User: The target is an EthD domain-containing protein from Basidiomycota, possibly one domain of a longer chain, and the binder is a helical minibinder of 93 residues.

Target sequence: MTFTVLITVWRKPGMSMEAFYDHYENVHMPLIRELAGDKIPISHNRLYVERTGTELKERMVQPSECGDGIDYDAVAELNFEDEAHNLAYWKVLYAPEAQGRLTEDEYKFMDRSKLRIVSMYKKELMIRNDFHAGKDSVEKYSFLPHGKFA

Starting binder: NLMFRLFLIEGLSETMEAVKASADKIKDDPELRELADRIYRLAERLKKRAEEGESEEIQREARIAFMAFWGYIKAVEEGDEDARRRARELLDQ

Predicted starting complex, target first:
Amino acid sequence: MTFTVLITVWRKPGMSMEAFYDHYENVHMPLIRELAGDKIPISHNRLYVERTGTELKERMVQPSECGDGIDYDAVAELNFEDEAHNLAYWKVLYAPEAQGRLTEDEYKFMDRSKLRIVSMYKKELMIRNDFHAGKDSVEKYSFLPHGKFA
Amino acid sequence: NLMFRLFLIEGLSETMEAVKASADKIKDDPELRELADRIYRLAERLKKRAEEGESEEIQREARIAFMAFWGYIKAVEEGDEDARRRARELLDQ
């Protein structure tokens, strides 16, 4: 059984979703990995909300009576071996130097006034037997061959 | 929440110790000595307030202290002039 934490993230006011995604993936995540060392979670999924301008690109068939409950821009799912692993992770990240670096970077791309971190009661998975989760990680393409099209 | 209070108090203590231990490295730089003193005294005040039960109330100020401390470390260890200026700006607000 894993210990799961959900983090909801709002982008910095005025930032495009593309810039938010780029900073989160290419600056913030490498910083987290550097600071956390061997305490990184078993998995750390990041899901970015699709929008057209400010509006959700919603796929519901029927209208929701929930109201405007999805105003965040990303959700991260972190899985730990147990609660002790989760505490060790936060302990490393909340060390004074680490926290200073982390907070400085967060102000560059997220609205820290809205950040939320919530424990999950349970996580359940359904994965088809014929799915190979790592397939995309080994396939990279370049659309601009050297010298021919530049 | 009790664990985050303990992390906060420990972090502020470590900040104070690290700044004090850097004294020899900054003895010839009056600006860095002033910066070190300001960080030390801020961390000391915040640690006392956290120990008295105000850990939630001081969180924003503690983050400022930690960011200023990080900038101070870069200034001392790397000679980073932008980090020095940013640390001072953080403390001035």

Where do the two meet?

Model: The site is mostly helical. Binder helix 1 lies against the target's W90, K91, Y94 and P96, while helix 3 covers a more polar stretch from P96 and E97 through E104 and Y107 to R112. All structures and binding effects here are computed, with nothing measured experimentally. Each step makes one mutation in the best design so far, called the reference, and is compared with it.

User: What does T15→L do in binder helix 1?

Model: Computed binding goes down. The binder's T15 only grazes the target's P96, and the leucine variant has no reliably placed complex. Leucine adds bulk and removes a hydroxyl, but so faint a contact does little to explain the loss.

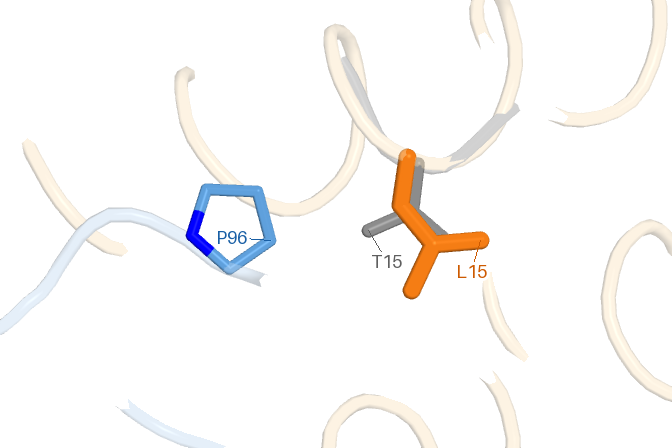
T15→L is overlaid on the reference pose near target P96, with the old side chain gray, the new one orange and target residues blue. Dashes in these pictures mark polar contacts in a single prediction; some don't hold up in repeat predictions, and the text doesn't count them.

User: And T15→I?

Model: This variant is also predicted to bind more weakly, and its position on the target is uncertain. Isoleucine keeps threonine's branching next to the backbone, so that shape alone seems insufficient. Both replacements are larger and less polar, which suggests that a small or polar residue suits this edge near target P96. T15 stays.

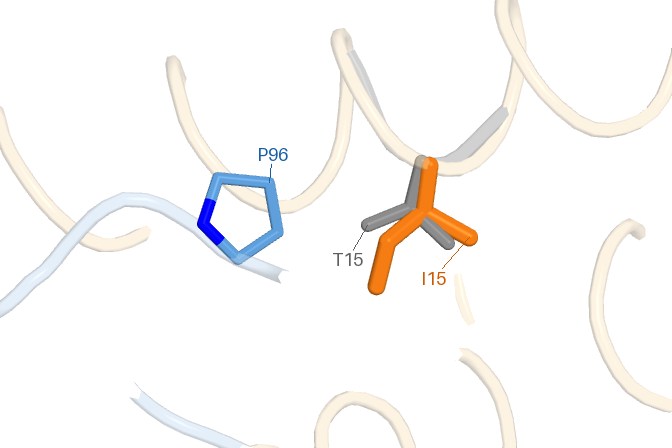
T15→I is overlaid on the reference pose beside target P96.

User: What about F7→Y, in the same helix?

Model: The mutation is predicted to diminish binding. The binder's F7 rests against the target's W90, K91 and Y94, where two aromatic rings and the carbon chain of a lysine offer a largely nonpolar surface. Tyrosine adds only a hydroxyl, yet no dependable binding geometry emerges. Burying that group without a hydrogen-bond partner may be the cost.

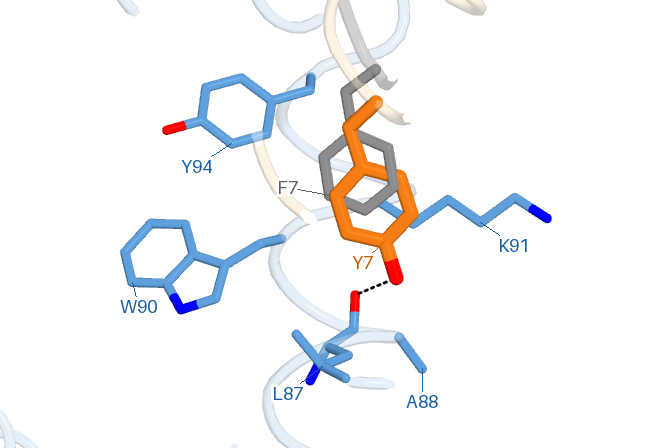
F7→Y is shown with target L87, A88, W90, K91 and Y94.

User: Moving to helix 3, how does M67→Q fare?

Model: It is predicted to destabilize the complex. The binder's M67 lies across the target's G100, T103, E104 and Y107. Glycine leaves room on a helix surface, which a flexible, nonpolar methionine can fill. Glutamine has similar reach but ends in a polar amide that probably suits the spot less well, though its own contacts cannot be assigned.

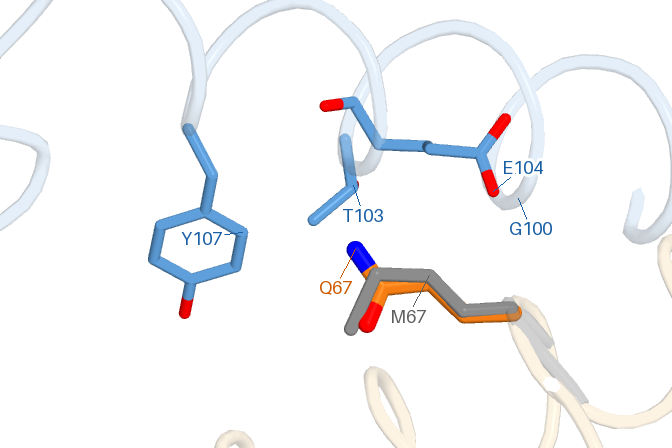
M67→Q is placed on the reference pose among target G100, T103, E104 and Y107.

User: What happens with I73→M?

Model: Computed binding drops. In the reference, I73 of binder helix 3 leans on the target's E97, whereas the methionine variant has no clear docking arrangement. Both side chains are hydrophobic, so the difference may lie in isoleucine's compact, more rigid shape.

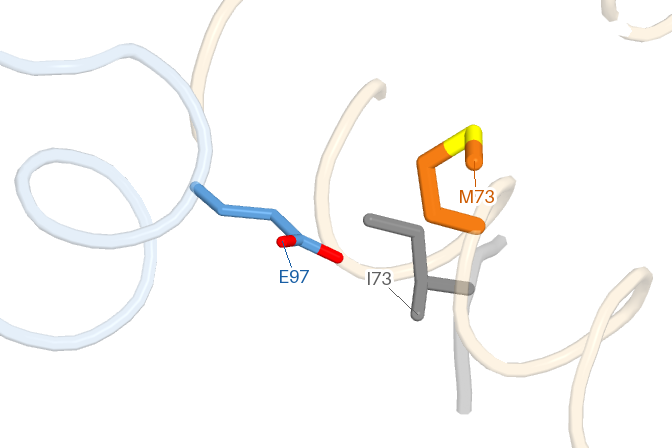
I73→M appears next to target E97.

User: How about M67→R?

Model: Weaker binding is predicted. Arginine could in principle pair with the target's E104, one of the residues methionine touches, but there is no trustworthy structure to support such a pair. A bulky charged group may fit poorly over target G100 and T103, and the target's R112 carries the same charge nearby.

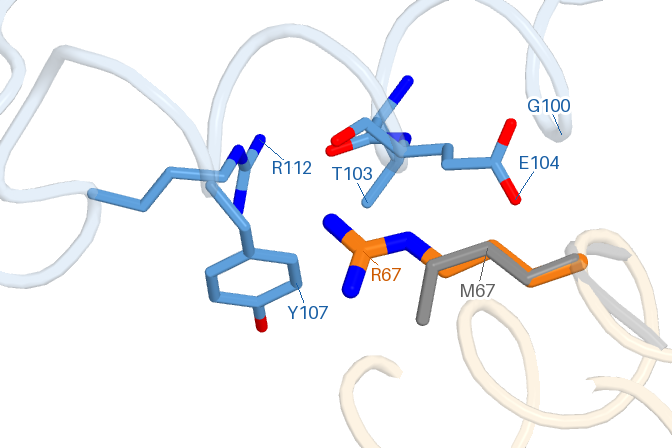
M67→R is superimposed on the reference pose with target G100, T103, E104, Y107 and R112.

User: And M67→H?

Model: This too is predicted to diminish binding. Methionine's contacts from target G100 to Y107 give way to an uncertain arrangement. Histidine is shorter, stiffer and more polar. Glutamine, arginine and histidine differ in shape but all bring polarity, so the simplest inference is that this patch prefers a nonpolar partner. M67 is kept.

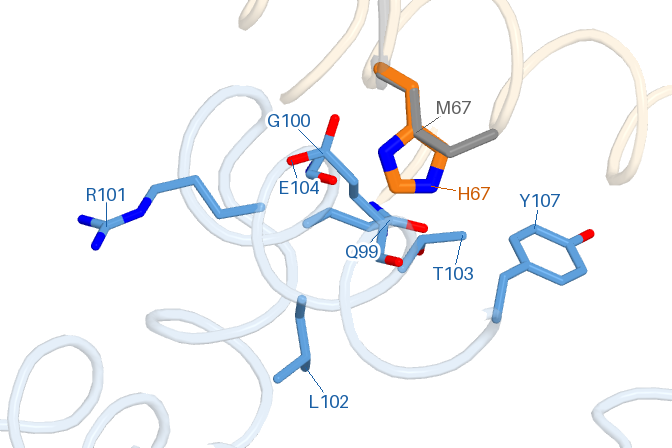
M67→H is set on the reference pose, with target residues including G100, T103, E104 and Y107.

User: Back in helix 1, what does G11→N do?

Model: The variant is predicted to bind more weakly, so the starting design remains the reference. The binder's G11 just brushes the target's P96, and with asparagine the complex cannot be placed with confidence. Glycine may let the two helices approach closely, leaving little space for a side chain.

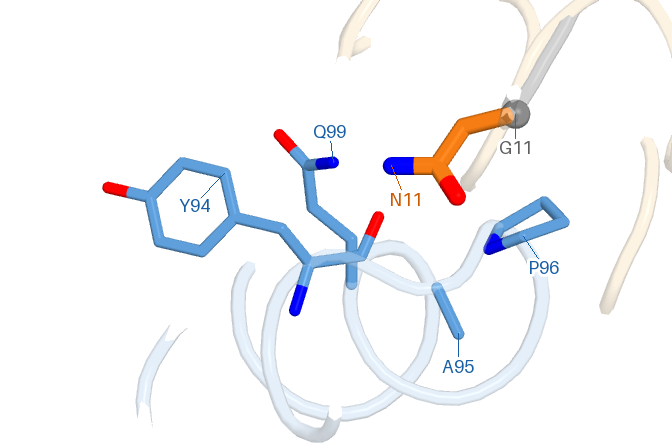
G11→N is overlaid on the reference pose near target Y94, A95, P96 and Q99.

User: What comes of K74→R, in helix 3?

Model: Computed binding goes up. The binder's K74 has no lasting contact with the target, while R74 forms a salt bridge with the target's E104. The charge is unchanged, so the gain plausibly comes from arginine's longer reach and its broad guanidinium group, which pairs well with a carboxylate. The K74→R design becomes the reference.

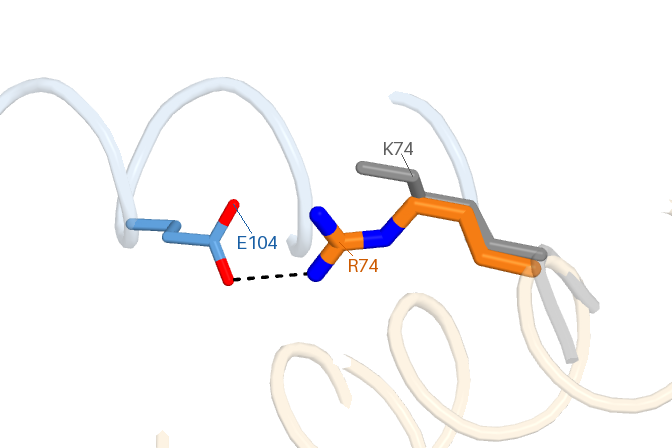
K74→R is shown with target E104.

User: From that reference, what does F4→P do?

Model: It is predicted to destabilize the complex severely. Here F4, near the start of binder helix 1, sits against the target's W90 and Y94. The proline variant yields no credible bound structure. Proline removes the aromatic ring and restricts the backbone, and either change could contribute.

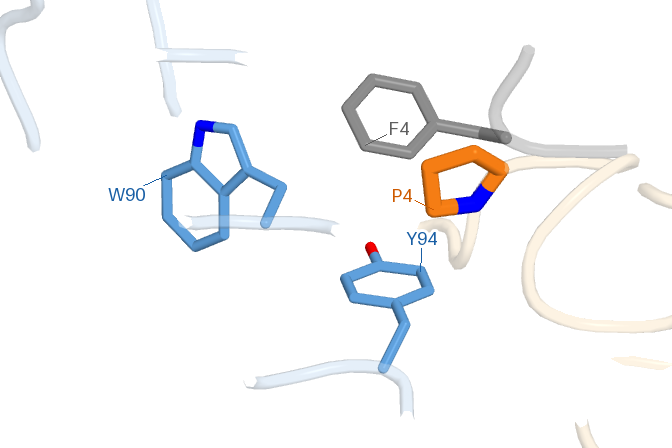
F4→P is placed on the reference pose beside target W90 and Y94.

User: And F7→E?

Model: Computed binding falls sharply. In this reference the binder's F7 nestles among the target's L87, W90, K91 and Y94, and no reliable contacts replace these. Glutamate might seem a partner for target K91, but it puts a charge into mostly nonpolar surroundings. Together with the tyrosine result, this suggests a preference for a wholly nonpolar ring.

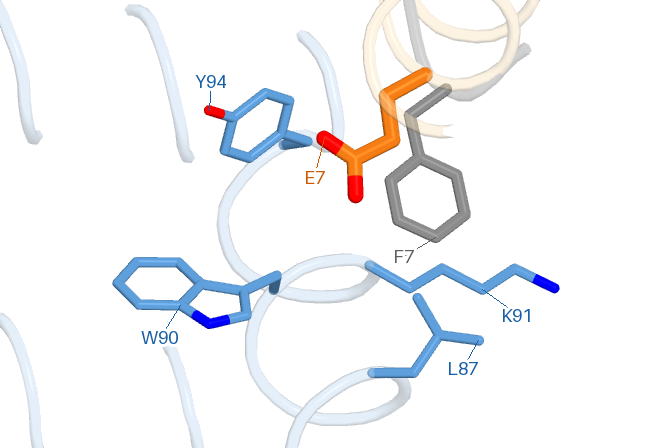
F7→E is superimposed on the reference pose among target L87, W90, K91 and Y94.

User: What is the effect of I73→Y?

Model: The variant is predicted to bind far more weakly. Isoleucine touches the target's E97, while the tyrosine variant's placement is unresolved. The large ring may crowd the interface. Methionine and tyrosine both extend farther than isoleucine and lack its branching near the backbone, so both results fit a need for a compact side chain.

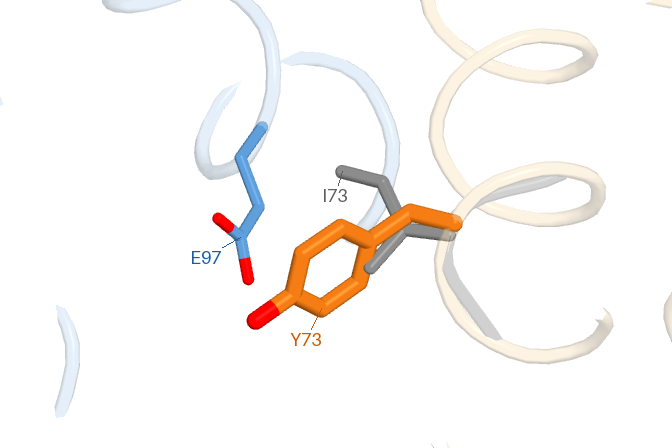
I73→Y is set on the reference pose next to target E97.

User: How does F69→R turn out?

Model: A large loss of binding is predicted. F69, in binder helix 3, covers the target's P96 and E97, and aromatic rings often stack well on proline. Arginine offers a charge opposite to that of E97, but the variant settles into no convincing complex. Losing the ring over P96 probably outweighs any attraction.

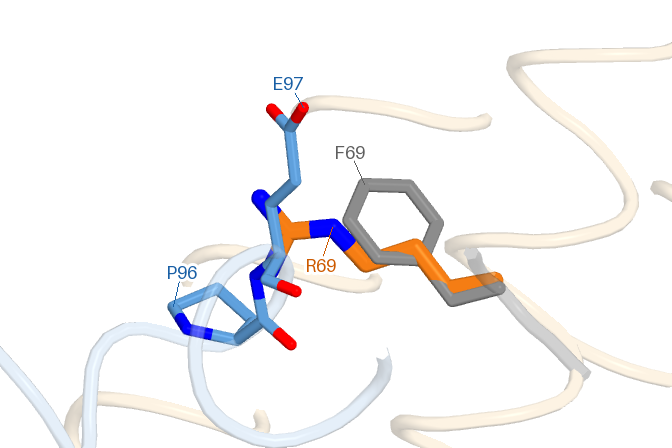
F69→R is overlaid on the reference pose with target P96 and E97.

User: What about F66→K, one helical turn away?

Model: This mutation is predicted to diminish binding greatly. The binder's F66 presses against the target's P96 and Q99, flanking the same proline as binder F69. Where lysine would sit is unclear. It trades a broad nonpolar face for a flexible charged chain, which likely leaves P96 less well covered.

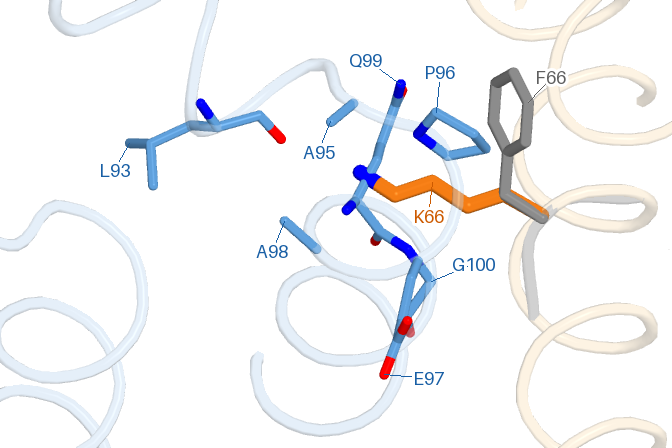
F66→K is placed on the reference pose, with target residues including P96, E97, Q99 and G100.

User: What does R63→D do in that helix?

Model: It is predicted to boost binding strongly. The binder's R63 touches the target's T103 and R112, bringing two positive charges close together. D63 keeps the T103 contact, forms a salt bridge with R112, and both touches and hydrogen-bonds to the target's Y107. Elsewhere, binder F4 gains a contact with target I117. Turning repulsion into attraction is the likeliest reason for the gain, with the added contacts perhaps helping. The reference now carries R63→D/K74→R.

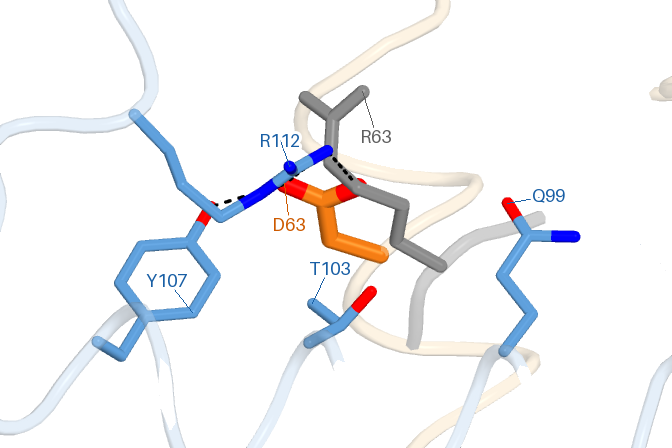
R63→D is shown with target Q99, T103, Y107 and R112.

User: And I26→V, in helix 1?

Model: Computed binding is essentially unchanged. Neither isoleucine nor valine at binder position 26 makes a persistent contact with the target, so trimming one carbon there would be expected to matter little. The reference keeps I26.

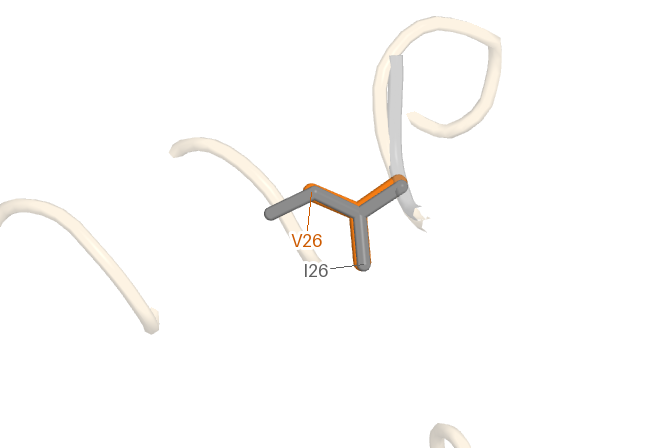
I26→V is shown with no target residue near enough to be drawn.

User: Which design ranks highest overall?

Model: The R63→D/K74→R variant does. It is predicted to bind far more tightly than the starting design, and its interface is modelled with confidence.

Final binder: NLMFRLFLIEGLSETMEAVKASADKIKDDPELRELADRIYRLAERLKKRAEEGESEEIQREADIAFMAFWGYIRAVEEGDEDARRRARELLDQ

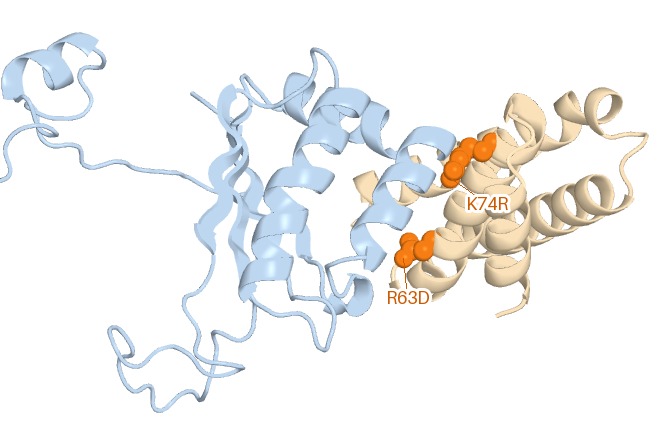
The whole final complex has the target in pale blue and the binder in pale orange, with the side chains of R63→D/K74→R as orange spheres.

User: So what does this target want from a binder?

Model: The predictions favor nonpolar packing with matched charges beside it. On binder helix 1, they favor phenylalanines at positions 4 and 7 against the target's W90 and Y94. On helix 3, they favor F66 and F69 around target P96, a flexible nonpolar M67 against target T103, E104 and Y107, and a compact I73 by target E97. The binder's W70 also lies over target E97, G100 and R101 and hydrogen-bonds to E104 in the final complex, although no step tests it.

Among the charges, the strongest predicted gain comes from aspartate at binder position 63, facing the target's R112 and Y107. Arginine is favored over lysine at binder position 74, though its salt bridge to target E104 is not among the final complex's contacts, so its role there is less certain.

The predictions disfavor a positive charge facing target R112, proline at binder position 4, polar or charged replacements at 7, 66, 67 and 69, and longer side chains at 73. They also favor keeping binder positions 11 and 15 small where helix 1 passes the target's P96.